# Mutating a minibinder against a Bacillales Mrr N-terminal domain-containing protein

The target is an Mrr N-terminal domain-containing protein from Bacillales.

Target sequence: MAVPGYQDFMYPFLKQLENGNEYKLQELYVLLDNHFHLSDKDIVELLPSGKQTLLHNRIGWARTYLSKAGLSKVVSRAVFKITDNGLKVLADTSVTRIDTKFLSKYQSFNDFVKKIQLINL

Starting binder: MSLEEVAQALVGRAPEELSPSEFEVFLRYFQRFLRERKPSSAAAIERDFEEAKALALREAEPD

Computed backbone of the complex, before any changes:
């Protein structure tokens, strides 16, 4: 019923890149929309700005966090592939979910999180 | 709720409305506003937040 949170997209996003191929963001949107069997209502719900859907925004955040953790990388504008560290994660059969707690083992992710901890009033 | 807590809560909700590229621009403006303007009420912080968000929506490039 509800659109999954961005953390729920992280493992499926990385899994889609498993073959080492390059994927365009628009391809990943379609594949992930189908992966969760979302209703038509969920798929078309827009952000307040009207600039994109809530669903695609959450996929975009999942991609960003995976990239900051070094599990995927940007090849060119809106084109992504898996890294060696991403492949190691998928090869570990005990890993079936990626969330921000899991990503905290990667220093580059922690550096990114510190950067967005902004508040010095 | 402290002013710092108000600001942090607003930042925590921003990804629900902003893309990652927009959030980066937003954060730069919002941090600058908090540092330079030193807002002294929740209402002032909320105005700075909305201004930073509006600037981000206008200036950020697509992801």
């Amino acid at each position: 019923m509800a659109v999954p949170g961005y953390q729920d997209f992280m493992y499926p996003f990385l899994k889609q890149l498993e073959n080492g191929n390059e994927y365009k963001l628009q391809e990943l949107y379609v594949l992930l929309d189908n992966h969760f069997h979302l209703s038509d209502k969920d798929i078309v719900e827009l952000l307040p700005s009207g600039k994109q859907t809530l669903l695609h925004n959450r996929i975009g955040w999942a991609r960003t966090y995976l990239s900051k953790a070094g599990l995927s990388k940007v090849v060119s504008r809106a084109v992504f592939k898996i890294t060696d560290n991403g492949l190691k994660v998928l090869a570990d059969t005990s890993v079936t979910r990626i969330d921000t707690k899991f990503l905290s083992k990667y220093q580059s992710f922690n550096d990114f999180v510190k950067k967005i901890q902004l508040i010095n009033l | 709720m402290s002013l710092e807590e108000v600001a942090q809560a607003l930042v925590g909700r921003a990804p629900e409305e902003l893309s990652p590229s927009e959030f980066e621009v937003f954060l730069r403006y919002f941090q600058r506003f908090l540092r330079e303007r030193k807002p002294s009420s929740a209402a002032a912080i909320e105005r700075d937040f909305e201004e930073a968000k509006a600037l981000a929506l206008r200036e950020a490039e697509p992801d």

All structures and binding outcomes here are computational predictions, not assay results.

## Round 1: Ser19 to Phe

Problem: The binder's loop residue Ser19 hydrogen-bonds through its backbone to target Asn57. Following mutation to Phe, how does binding compare with the parent sequence, the best design so far?

Solution: It is predicted to be worse. Phe19 keeps that bond and rests against target Leu47, Gln52 and Asn57, but binder Leu18 loses its backbone bond to Asn57. The ring may displace the loop.

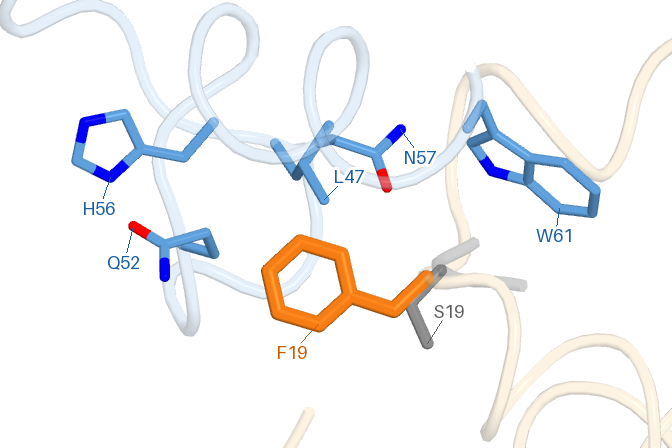
Ser19 to Phe, old side chain gray and new orange, with target Leu47, Gln52 and Asn57 in blue. Throughout, dashed lines are the polar contacts of just the one model drawn; only those that persist from model to model count as bonds in the text.

## Round 2: Glu16 to Tyr, Leu18 to Thr

Problem: In the binder, Glu16 of helix 1 forms a salt bridge with target Arg58, and loop residue Leu18 makes backbone hydrogen bonds to target Asn57 and Trp61. Does the Tyr16, Thr18 variant outperform the parent sequence?

Solution: No, predicted binding is far weaker. Tyr16 trades the bridge for contact with target Tyr6, Thr18 retains the backbone bonds, and binder Leu57 loses its bond to target Lys51. Either mutation could be responsible.

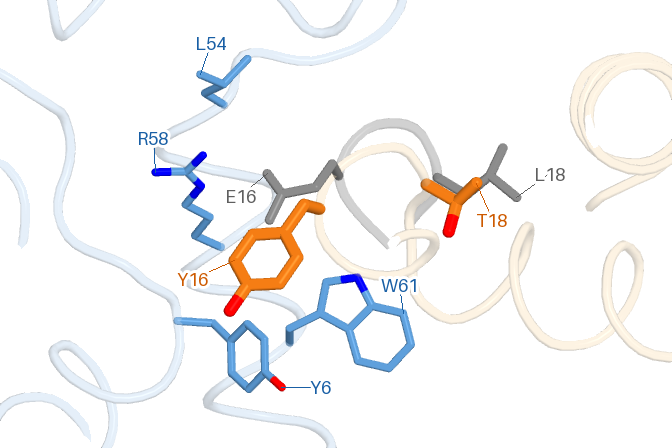
Glu16 to Tyr and Leu18 to Thr, with target Tyr6, Arg58 and Trp61.

## Round 3: Leu27 to Phe

Problem: You need a binder at least as good as the parent sequence. Leu27, on binder helix 2, contacts target Ile116. Does Phe clear that bar?

Solution: Yes, it is predicted to surpass it, and is carried forward. Phe27 reaches both Ile116 and Ile119 of the target, probably burying more hydrophobic surface.

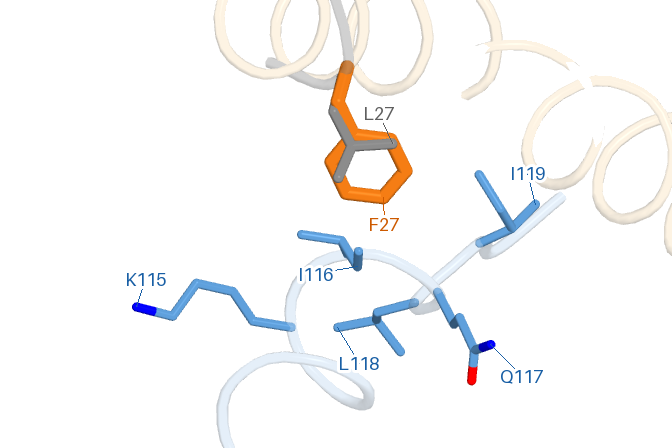
Leu27 to Phe, with target Ile116 and Ile119.

## Round 4: Pro15 to Leu, Phe23 to Tyr

Problem: Binder Pro15, in helix 1, lies against target Trp61 and makes backbone hydrogen bonds to it and Asn57. Binder Phe23, in helix 2, contacts target Trp61 and Ile116. With Leu15 and Tyr23, how does binding compare?

Solution: It is predicted to improve, and both mutations join Phe27 in the parent sequence. Leu15 gives up the backbone bonds but contacts target Trp61 and Gln117. Tyr23 keeps the ring's contacts and hydrogen-bonds to the target's Ile116 backbone. That hydroxyl plausibly helps, though the mutations' effects cannot be separated.

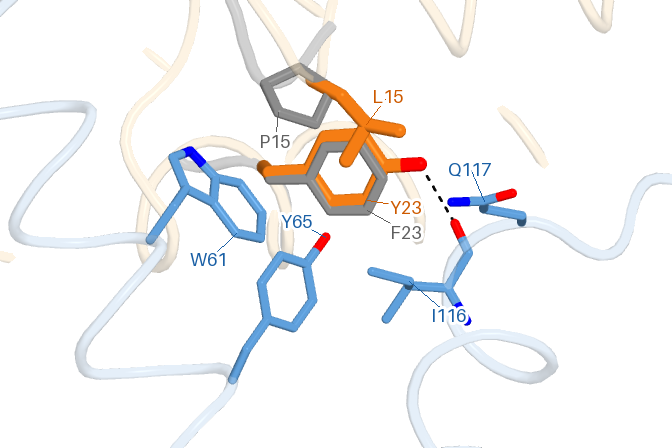
Pro15 to Leu and Phe23 to Tyr, with target Trp61, Ile116 and Gln117.

## Round 5: Gln31 to Arg

Problem: Gln31, on binder helix 2, hydrogen-bonds to the backbone of target Leu118. Is it correct that Arg outperforms it?

Solution: No, predicted binding is on par, so Gln stays. Arg31 only grazes target Lys115, Leu118 and Ile119, suggesting that the lost bond contributes little.

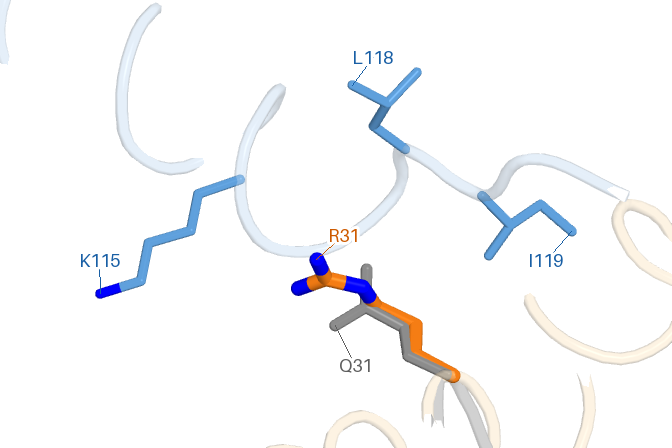
Gln31 to Arg, with target Lys115, Leu118 and Ile119.

## Round 6: Pro20 to Ala

Problem: Pro20 begins binder helix 2, nestled against target Gly60, Trp61 and Thr64. Does Ala at least match it?

Solution: No, predicted binding falls far short. Ala20 still meets Trp61 and Thr64 but misses Gly60. Proline's ring probably fills the space beside this glycine and may steady the helix's start.

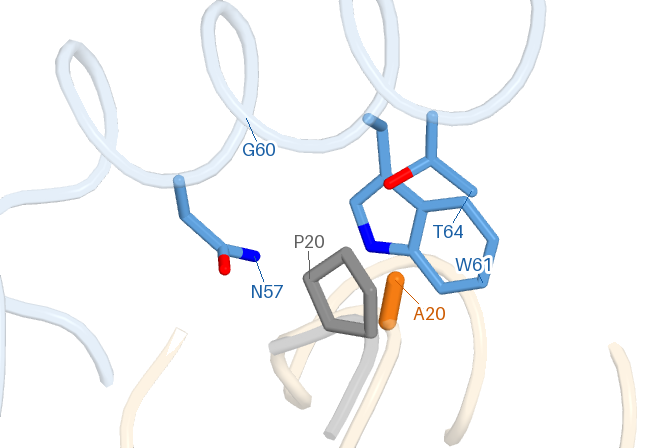
Pro20 to Ala, with target Gly60, Trp61 and Thr64.

## Round 7: Phe30 to Tyr

Problem: Phe30, on binder helix 2, leans on target Ile119. Following mutation to Tyr, how does the binder compare?

Solution: It is predicted to bind comparably, and Phe stays. Tyr30 keeps that contact, so either ring seems adequate. Binder Glu4 and Ala7 now reach target Leu121, and binder Gln8 target Ile119, without evident benefit.

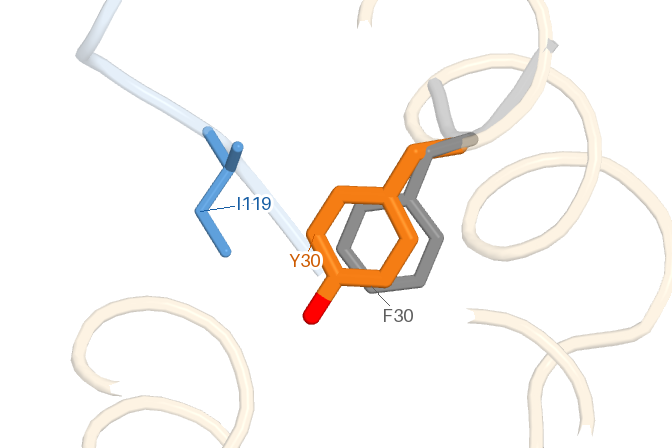
Phe30 to Tyr, with target Ile119.

## Round 8: Asp48 to Asn

Problem: Asp48, on binder helix 3, makes no lasting contact with the target. Does the Asn variant outperform the parent sequence?

Solution: No, computed performance is level, and Asp stays. Asn48 also lies off the interface, which likely explains why removing the charge matters little.

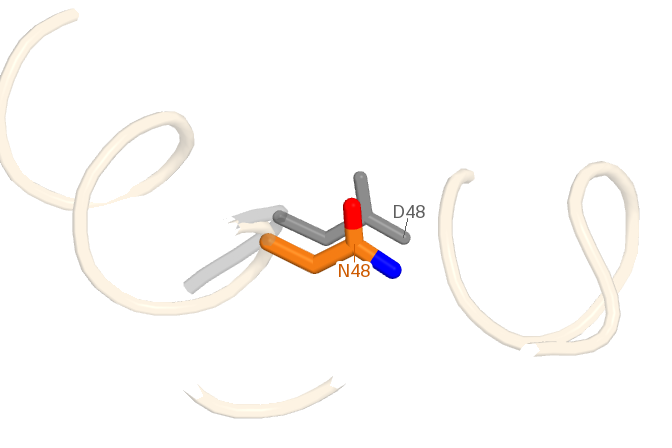
Asp48 to Asn, with no target residue near enough to draw.

## Round 9: Glu16 to Arg, Gln31 to Arg

Problem: Binder Glu16 pairs with target Arg58, and binder Gln31 bonds to target Leu118. With Arg at both positions, is the binder at least as good?

Solution: Yes, it matches the parent sequence in prediction, without replacing it. Arg16 merely brushes target Leu47 and Asn57, and Arg31 target Leu118 and Ile119. Both original interactions appear dispensable, although a new contact between binder Val11 and target Gln117 may compensate.

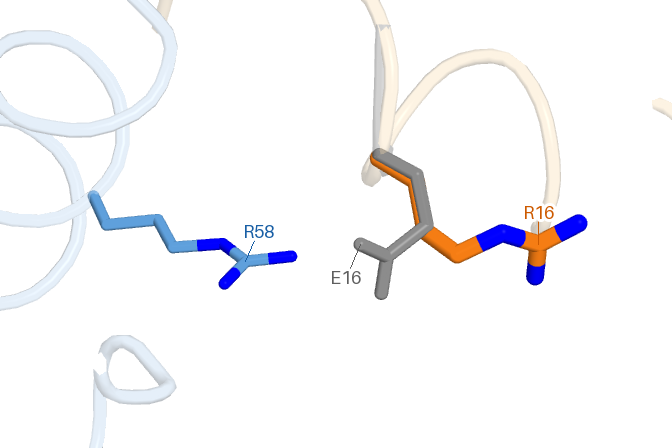
Glu16 to Arg, with target Arg58.

## Round 10: Leu15 to Met, Pro62 to Ala

Problem: Binder Leu15 contacts target Trp61 and Gln117, while Pro62, in the binder's tail, skims target Arg77. With Met15 and Ala62, how does binding compare?

Solution: It is predicted to be much worse. Met15 keeps both contacts and adds a backbone bond to Trp61, Ala62 has no stable partner, and binder Leu57 settles against target Lys51. These contacts do not explain the drop.

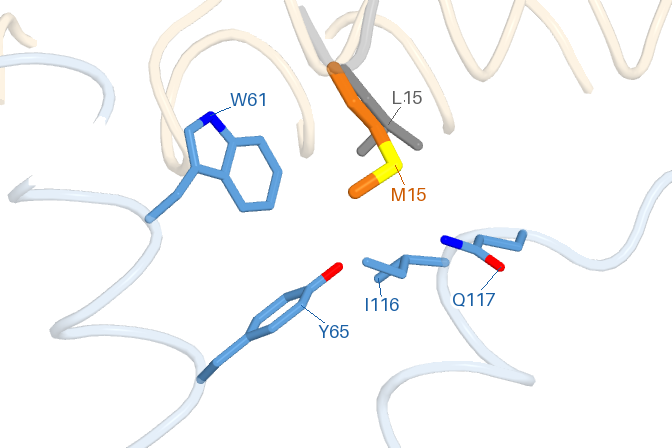
Leu15 to Met, with target Trp61 and Gln117.

## Round 11: Leu15 to Met, Tyr23 to Phe

Problem: Binder Leu15 and Tyr23 share target Trp61, and also engage target Gln117 and Ile116 respectively. Is it correct that Met15 with Phe23 outperforms them?

Solution: No, the variant is predicted to underperform. Met15 bonds through its backbone to target Trp61 and contacts Trp61, Tyr65 and Ile116. Phe23 cannot hydrogen-bond to Ile116 as tyrosine does, and binder positions 8, 15 and 27 all lose target Gln117. These losses may contribute together.

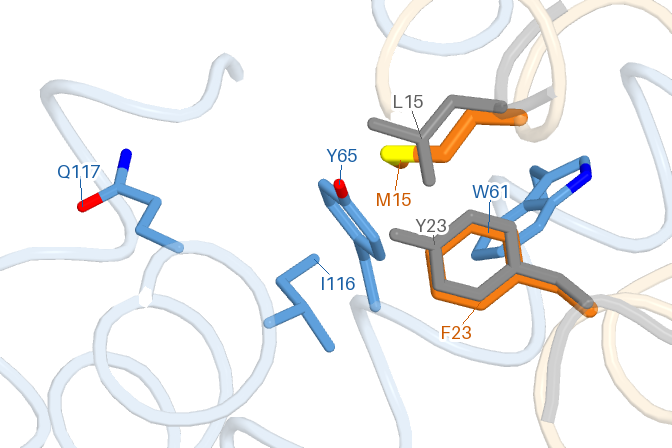
Leu15 to Met and Tyr23 to Phe, with target Trp61, Tyr65, Ile116 and Gln117.

## Round 12: Glu17 to Phe

Problem: Glu17, on binder helix 1, rests on target Pro48. Does Phe clear the bar set by the parent sequence?

Solution: No, predicted binding falls far below it. Phe17 still contacts Pro48 and binder Glu4 reaches target Leu121, but binder Glu22 loses its salt bridge to target Lys51. The bulky ring may disturb the fit against this target loop.

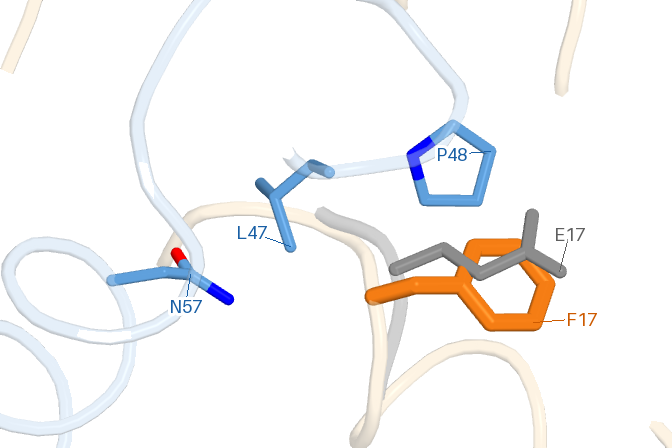
Glu17 to Phe, with target Leu47 and Pro48.

## Round 13: Leu18 to Val, Tyr23 to Lys

Problem: Binder Leu18 makes backbone bonds to target Asn57 and Trp61, and binder Tyr23 spans target Trp61 and Ile116. With Val18 and Lys23, how does binding compare?

Solution: It is predicted to be far worse. The variant cannot be placed reliably, so its contacts are unknown. Lysine may put a charge on a hydrophobic patch, or branched valine may strain the loop.

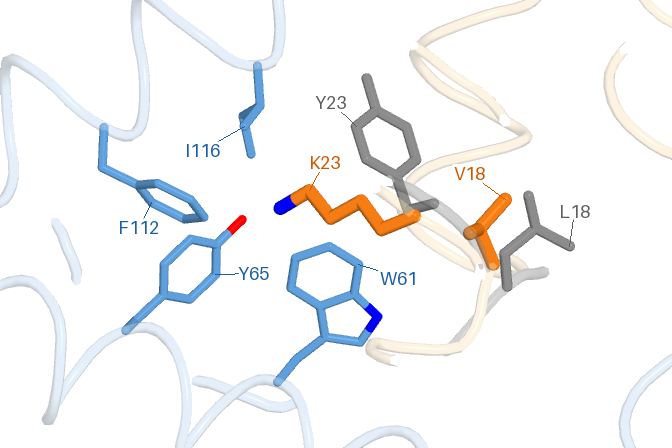
Leu18 to Val and Tyr23 to Lys, overlaid on the parent sequence's pose, with target Trp61 and Ile116.

## Round 14: Ala7 to Phe, Glu17 to Tyr

Problem: On binder helix 1, Ala7 just reaches target Ile119 and Glu17 contacts target Pro48. Does Phe7 with Tyr17 outperform the parent sequence?

Solution: No, modelled binding is weaker. Phe7 sits against Ile119 and Tyr17 against Pro48, but binder Gln8 loses its hydrogen bond to the target's Gln117 backbone. A ring at 17 may again be unfavorable, though Phe7 could also matter.

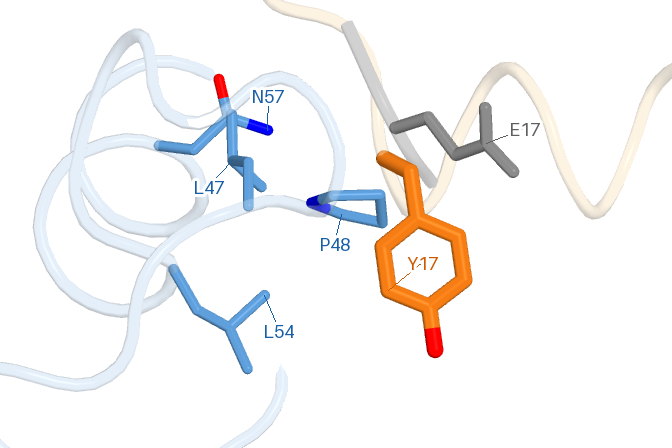
Glu17 to Tyr, with target Leu47 and Pro48.

## Round 15: Leu57 to Gln

Problem: Leu57, on binder helix 3, contacts target Ser49 and makes a backbone bond to target Lys51. Is Gln at least as good?

Solution: No, it is expected to fall far short. Gln57 keeps the bond but loses Ser49, and binder Glu22 loses its bridge to Lys51, while binder Glu4 gains target Leu121. Leucine's packing probably helps seat the loop carrying Lys51.

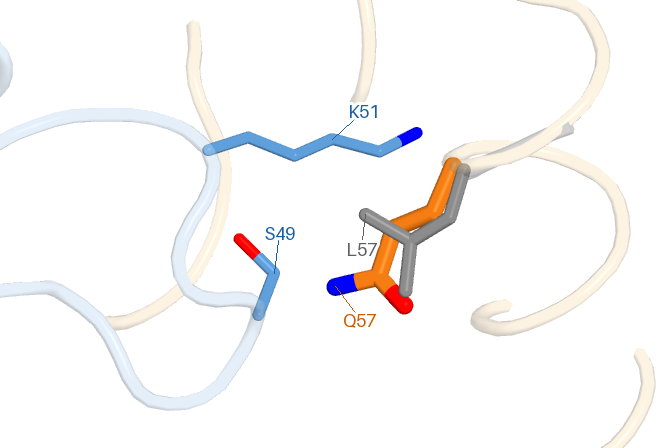
Leu57 to Gln, with target Ser49 and Lys51.

## Round 16: Tyr23 to Phe, Arg28 to Asp

Problem: On binder helix 2, Tyr23 contacts target Trp61 and bonds to Ile116, while Arg28 has no consistent target partner. With Phe23 and Asp28, how does binding compare?

Solution: It is predicted to be worse. Phe23 keeps the packing without the bond, and Asp28 stays unengaged. Binder Leu15 and Phe27 lose target Gln117, while binder Pro62 gains a backbone bond to target Arg77. As in round 11, the missing hydroxyl is a plausible cause, but it is not isolated.

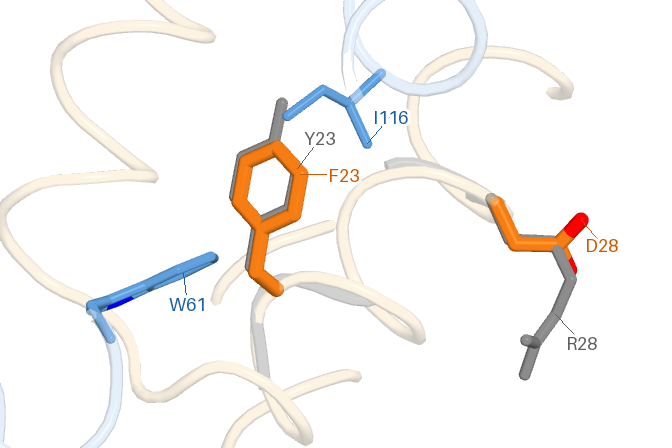
Tyr23 to Phe and Arg28 to Asp, with target Trp61 and Ile116.

## What the predictions favor

The best design combines Pro15 to Leu, Phe23 to Tyr and Leu27 to Phe, and is predicted to bind far better than the start, with a confidently modelled interface.

Final binder: MSLEEVAQALVGRALEELSPSEYEVFFRYFQRFLRERKPSSAAAIERDFEEAKALALREAEPD

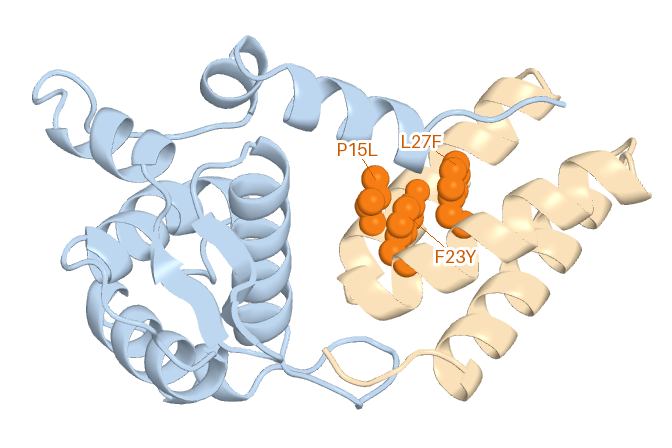
The final complex, target pale blue and binder pale orange, with mutated side chains as orange spheres.

The predictions favor hydrophobic cover for target Trp61, Ile116 and Ile119. In the binder, that means Pro20, Phe27 and the pairing of Leu15 with hydrogen-bonding Tyr23, with Phe or Tyr at 30. They also favor keeping the backbone bonds from binder Leu18 and Ser19 to target Asn57, and holding the target's Pro48 to Lys51 stretch with binder Glu17, acidic Glu22 and aliphatic Leu57.

Binder positions 16 and 31 tolerate Arg, and 48 tolerates Asn. The predictions disfavor Phe at 17 or 19, Ala at 20 and Gln at 57. Paired mutations also suggest, less directly, avoiding Met at 15, Tyr at 17, Thr or Val at 18, and the loss of Tyr23.